Designing a minibinder for a cyanobacterial glucosamine-6-phosphate isomerase superfamily protein

The target is a cyanobacterial protein, or possibly one domain of it, from the glucosamine-6-phosphate isomerase/6-phosphogluconolactonase superfamily. The site combines loops, part of a helix and neighboring strands. All structures and binding outcomes here are computed predictions, and none comes from an assay.

Target sequence: MHTFQVDALSVEVYSSAEAVARAASDKATKILQAAIDSRQQAITVFATGRSQKQCLHYLTHQADLDWSKITGFHLDEYLGIAAEHPASFRCYLQTYLTSQVAMQAFHAIAGEGWLPISVCDEYEQKLRSRSIDLCFLGIGNNGHLAFNDPAVANFNDPRWVKLVRLDEKNRHQQANSTAFETIEAVPTYAFTLTLSAISAIQNRLCLAFGEGKAAIVQRLLTDAISPKCPATILRKLPQTTLLIDQAAASDKF

Starting binder, 65 residues: LTIDEKKVLALKKIFMDVLYAGTMGEDEIDELLKELAKLTGFSFKKVRDVYYETVFDYQPEEYSK

Initially, the binder's second helix (positions 26, 29, 30 and 33) and third helix (44, 48, 51 and 52) surround the target's loop residue Trp114. The third helix continues past target Pro116 and Ile117 toward target Leu163 and Arg159. Every substitution is made in the binder, on the current lead, meaning the best design so far.

Candidate 1 combines Leu33Gln, Val55Ile and Phe56Leu. Leu33 touches target Trp114, Val55 meets target Pro116 and Ile117, and Phe56 covers target Leu163, Val164, Arg165 and Tyr189. With these in place, predicted binding falls sharply. No reliable pose emerges, perhaps because several hydrophobic contacts are disturbed together.

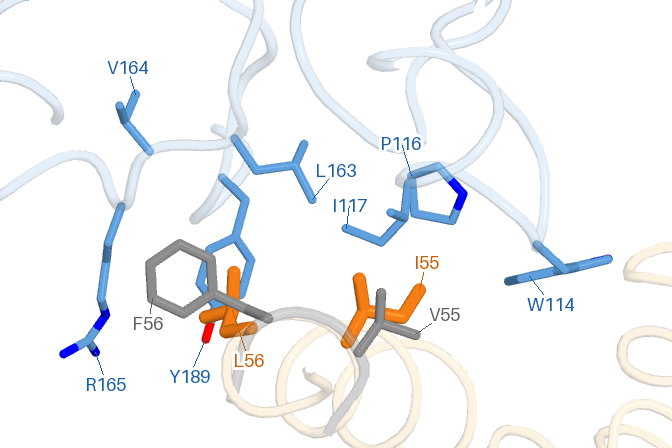
Phe56Leu and Val55Ile overlaid on the earlier pose near target Pro116, Ile117, Leu163 and Tyr189, with old side chains gray, new ones orange and target residues blue. Dashes in these pictures mark polar contacts in a single prediction; some don't hold up in repeat predictions, and the text doesn't count them.

Candidate 2 carries Glu26Pro, Arg48Asn and Glu53Trp. Glu26 hydrogen-bonds to the backbone of target Trp114 and Leu115, Arg48 lies against that tryptophan, and Glu53 grazes target Tyr189. As modelled, the binder greatly underperforms the current lead. Its placement is uncertain, and a helix distorted by proline is one possible cause.

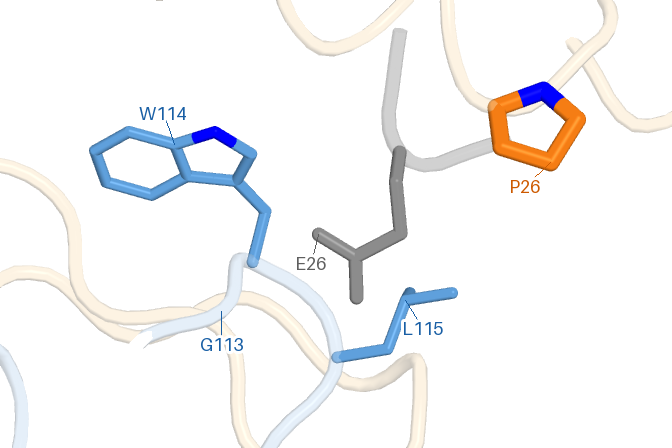
Glu26Pro overlaid on the earlier pose beside target Gly113, Trp114 and Leu115.

Candidate 3 makes Ile29Trp, Arg48Gln and Tyr52Arg. All the original residues contact target Trp114, and Tyr52 also meets target Leu79, Gly80 and Tyr189. With these in place, the binder appears in the prediction to trail the current lead badly. It has no dependable pose, possibly because added bulk and a relocated charge upset the fit around the tryptophan.

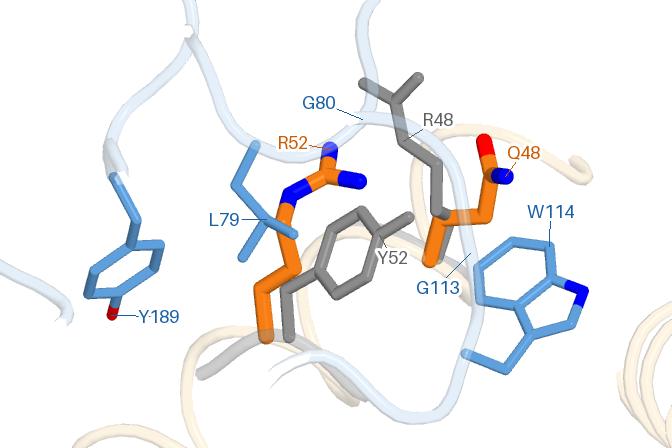
Tyr52Arg and Arg48Gln overlaid on the earlier pose near target Leu79, Trp114 and Tyr189.

Candidate 4 brings Glu26Lys, Phe44Met and Arg48Ala, again at positions touching target Trp114. With these applied, binding is expected to be greatly reduced. The binder cannot be confidently placed. Removing a ring and a long side chain may leave the tryptophan poorly covered.

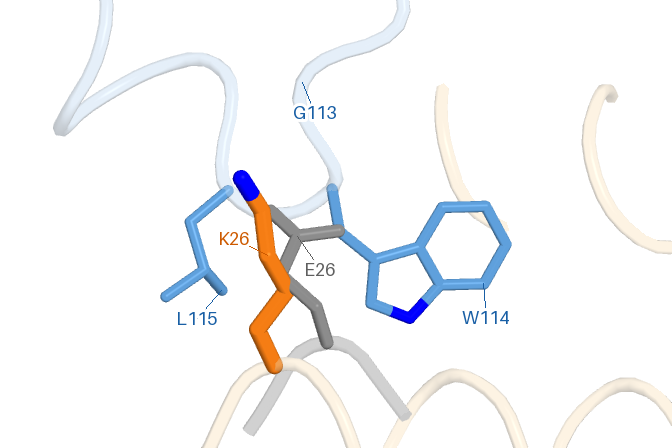
Glu26Lys beside target Gly113, Trp114 and Leu115.

Candidate 5 pairs Asp30Ala with Glu53Leu. Asp30 hydrogen-bonds to target Trp114, while Glu53 skims target Tyr189. With both in place, computed binding drops steeply. Ala30 touches the tryptophan without the bond, and Leu53 remains peripheral. Binder Tyr52 also loses its hydrogen bond to the target's Gly113 backbone, and binder Tyr63 leaves target Ile117 and Cys120, suggesting a wider shift.

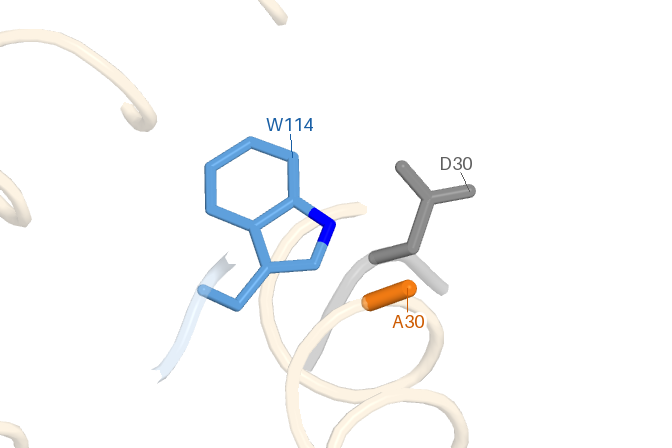
Asp30Ala beside target Trp114.

Candidate 6 has Asp30Thr, Glu53Trp and Phe56Lys, changing those same positions plus the ring lying on the target's strands. On assessment, the binder is predicted to fall far behind the current lead. No trustworthy pose results. Lysine plausibly suits that patch poorly, given the target's hydrophobic Leu163 and positive Arg165.

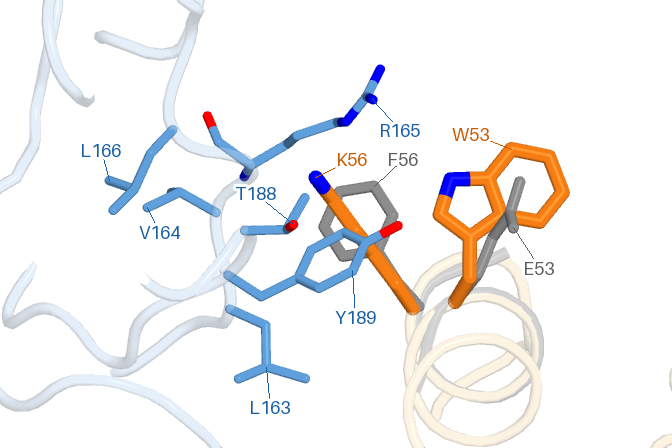
Phe56Lys and Glu53Trp overlaid on the earlier pose near target Leu163, Arg165 and Tyr189.

Candidate 7 joins Asp30Thr with Gln59Ser and Lys65Phe. Asp30 bonds to target Trp114, Gln59 rests on target Ile117, and Lys65 brushes target Asn154. With these in place, the modelled binder appears to underperform the current lead. Thr30 and Ser59 preserve their contacts, and Phe65 finds no lasting partner, so the contacts do not clearly explain the decline.

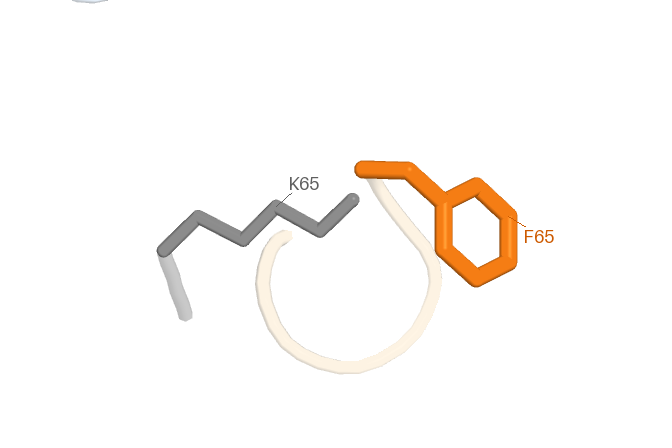
Lys65Phe, with the old binder overlaid on the new pose and no target residue close enough to draw.

Candidate 8 introduces Phe44Tyr, Lys45Ala and Tyr52Pro. Phe44 and Tyr52 flank target Trp114, and Lys45 just reaches target Glu184. With these applied, predicted binding is much reduced. The pose is unresolved, and proline probably disrupts the third helix as well as removing an interface ring.

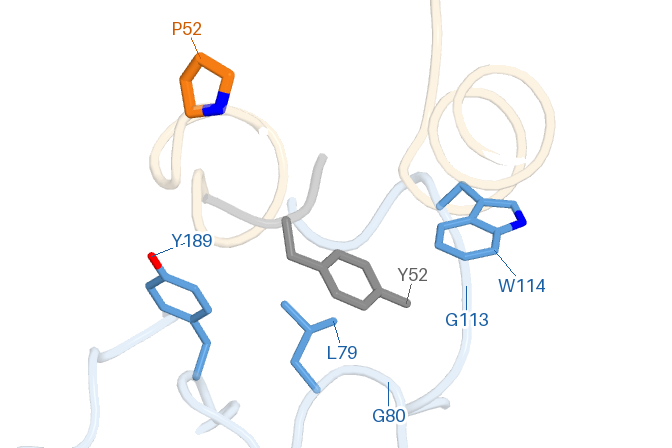
Tyr52Pro overlaid on the earlier pose near target Leu79, Trp114 and Tyr189.

Candidate 9 carries Glu26Arg, Tyr52Phe and Pro60Ser. Glu26 and Tyr52 both hydrogen-bond to the backbone of the target's Trp114 loop, and Pro60 grazes target Ile117. With these in place, predicted binding rises, making this the current lead. Those bonds disappear, but Arg26 lies against target Trp114 and Phe52 retains target Leu79, Gly80 and Tyr189. Binder Tyr58 now touches target Ile117, and binder Gln59 hydrogen-bonds to the target's Leu163 backbone. Removing proline may let the helix settle there, though no substitution is tested alone.

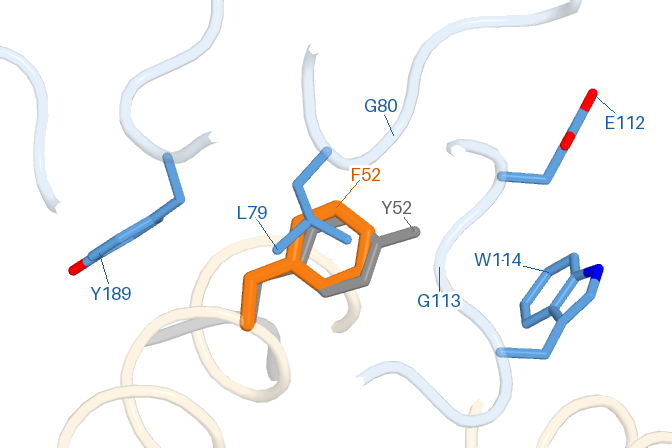
Tyr52Phe among target Leu79, Gly80, Trp114 and Tyr189.

Candidate 10 makes Arg26Ala and Asp30Glu. In the current lead, both old residues touch target Trp114 without hydrogen-bonding to it. As modelled, the binder outperforms the current lead and replaces it. Ala26 contacts target Leu115, and Glu30 both touches and hydrogen-bonds to target Trp114. The longer acid may reach the indole NH more comfortably.

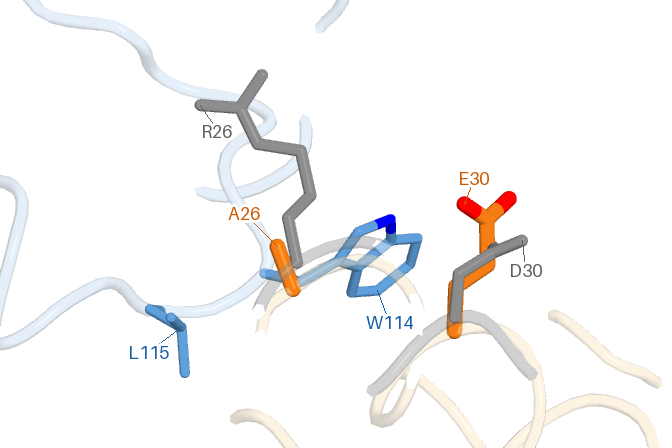
Arg26Ala and Asp30Glu beside target Trp114 and Leu115.

Candidate 11 combines Ser60Glu, Tyr63Asp and Ser64Ala. Tyr63 leans on target Arg159, while neither serine has a steady partner. With these in place, the binder is predicted to outbind the current lead, and all three carry forward. Asp63 forms a salt bridge with target Arg159, a likely source of the gain. Glu60 and Ala64 make no lasting contact but may favor the helix more than serine does.

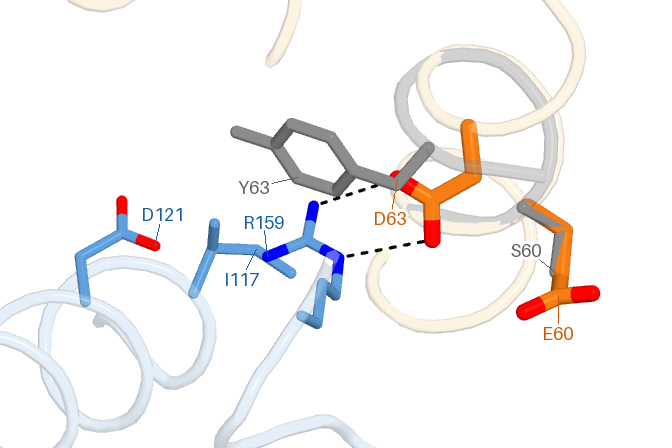
Tyr63Asp and Ser60Glu with target Ile117, Asp121 and Arg159.

Candidate 12 pairs Ala26Phe with Glu30Ile. Ala26 touches target Leu115, and Glu30 bonds to target Trp114. With both applied, binding is expected to be reduced. The new residues keep the same neighbors, but the hydrogen bond goes, and binder Ile29 and Phe52 lose their current contacts with the tryptophan. Extra hydrophobic bulk seems a poor trade here.

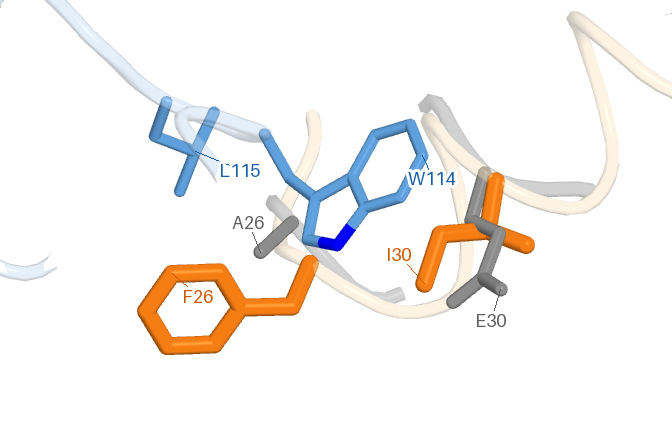
Ala26Phe and Glu30Ile beside target Trp114 and Leu115.

Candidate 13 makes Tyr51Gly and Val55Ser. Tyr51 lies against target Trp114 and hydrogen-bonds to its backbone, while Val55 covers target Pro116 and Ile117. With these in place, computed binding falls sharply. Gly51 has no stable contact, Ser55 keeps only the proline, and binder Glu30 loses its hydrogen bond. Lost packing and a less stable helix could both contribute.

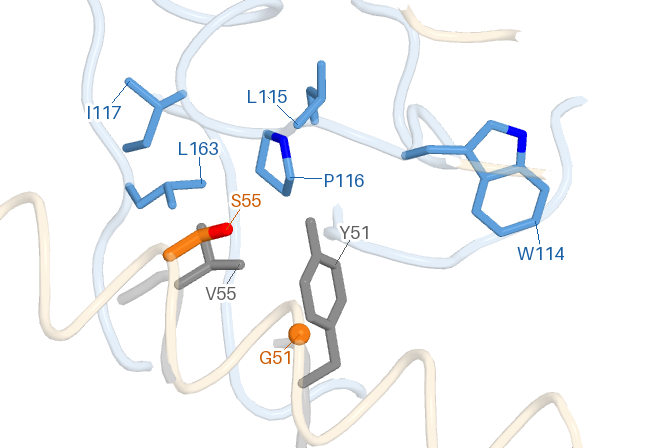
Val55Ser and Tyr51Gly near target Trp114, Pro116 and Ile117.

Candidate 14 brings Tyr20Arg, Glu28Asp and Thr54Ser, at positions without consistent target contact. On assessment, the binder is predicted to perform about like the current lead, which stays. The new residues also sit outside the interface, which probably explains the tolerance.

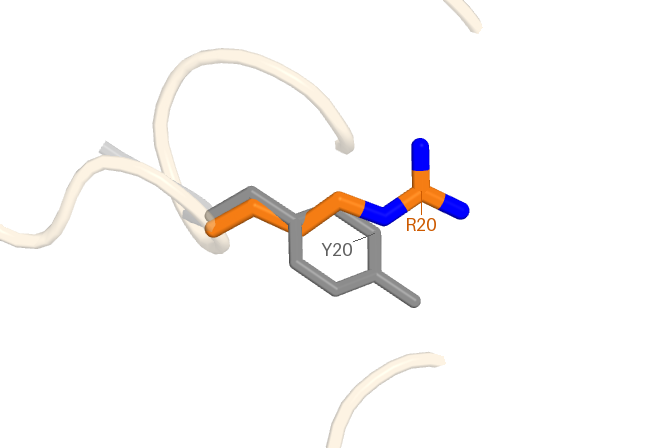
Tyr20Arg, with no target residue close enough to draw.

Candidate 15 combines Glu30Val, Tyr58Met and Gln59Leu. Glu30 bonds to target Trp114, Tyr58 now only grazes target Ile117, and Gln59 bonds to the target's Leu163 backbone. With these in place, the modelled binder appears to underperform the current lead. Val30 and Leu59 keep their packing but lose the hydrogen bonds, and Met58 has no steady partner. Binder Ile29, Tyr51 and Phe52 stop packing against target Trp114, suggesting that the polar contacts help position the helices.

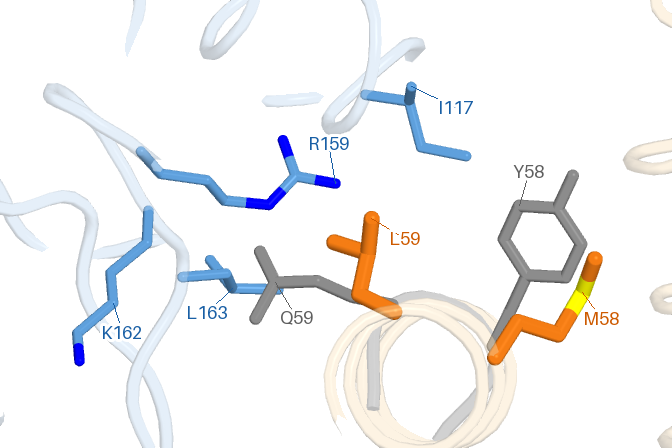
Gln59Leu and Tyr58Met near target Ile117, Lys162 and Leu163.

The best design is candidate 11, with a confident modelled interface and predicted binding far better than the start. Relative to the starting binder, it carries Glu26Ala, Asp30Glu, Tyr52Phe, Pro60Glu, Tyr63Asp and Ser64Ala.

Final sequence: LTIDEKKVLALKKIFMDVLYAGTMGADEIEELLKELAKLTGFSFKKVRDVYFETVFDYQEEEDAK

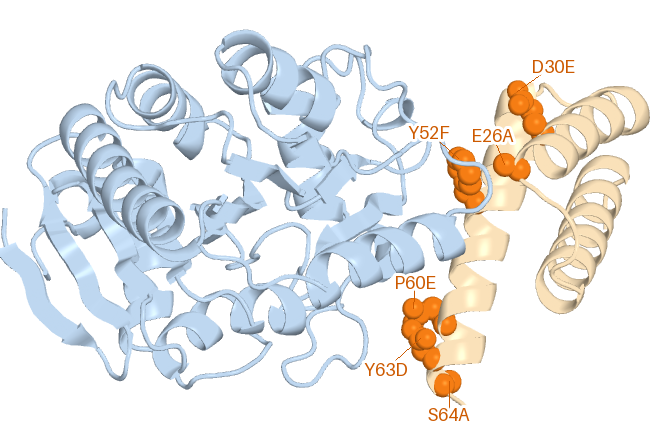
The whole final complex, with the target pale blue, the binder pale orange and side chains that differ from the start as orange spheres.

The predictions favor a binder that encloses target Trp114 with aliphatic Ile29 and Leu33, aromatic Phe44, Tyr51 and Phe52, and the long side chain of Arg48, with hydrogen bonds from Glu30 and Tyr51. Alanine suffices at binder position 26. Farther along, they favor hydrophobic Val55 over target Pro116 and Ile117, aromatic Phe56 on the target's strands, the Gln59 amide at the target's Leu163 backbone, and acidic Asp63 opposite target Arg159.

Because the substitutions come in groups, these individual preferences remain inferences. The predictions argue against prolines in the contacting helices, against stripping side chains from around target Trp114, against positive charges at binder positions 52 and 56, and against nonpolar replacements at binder positions 30 and 59.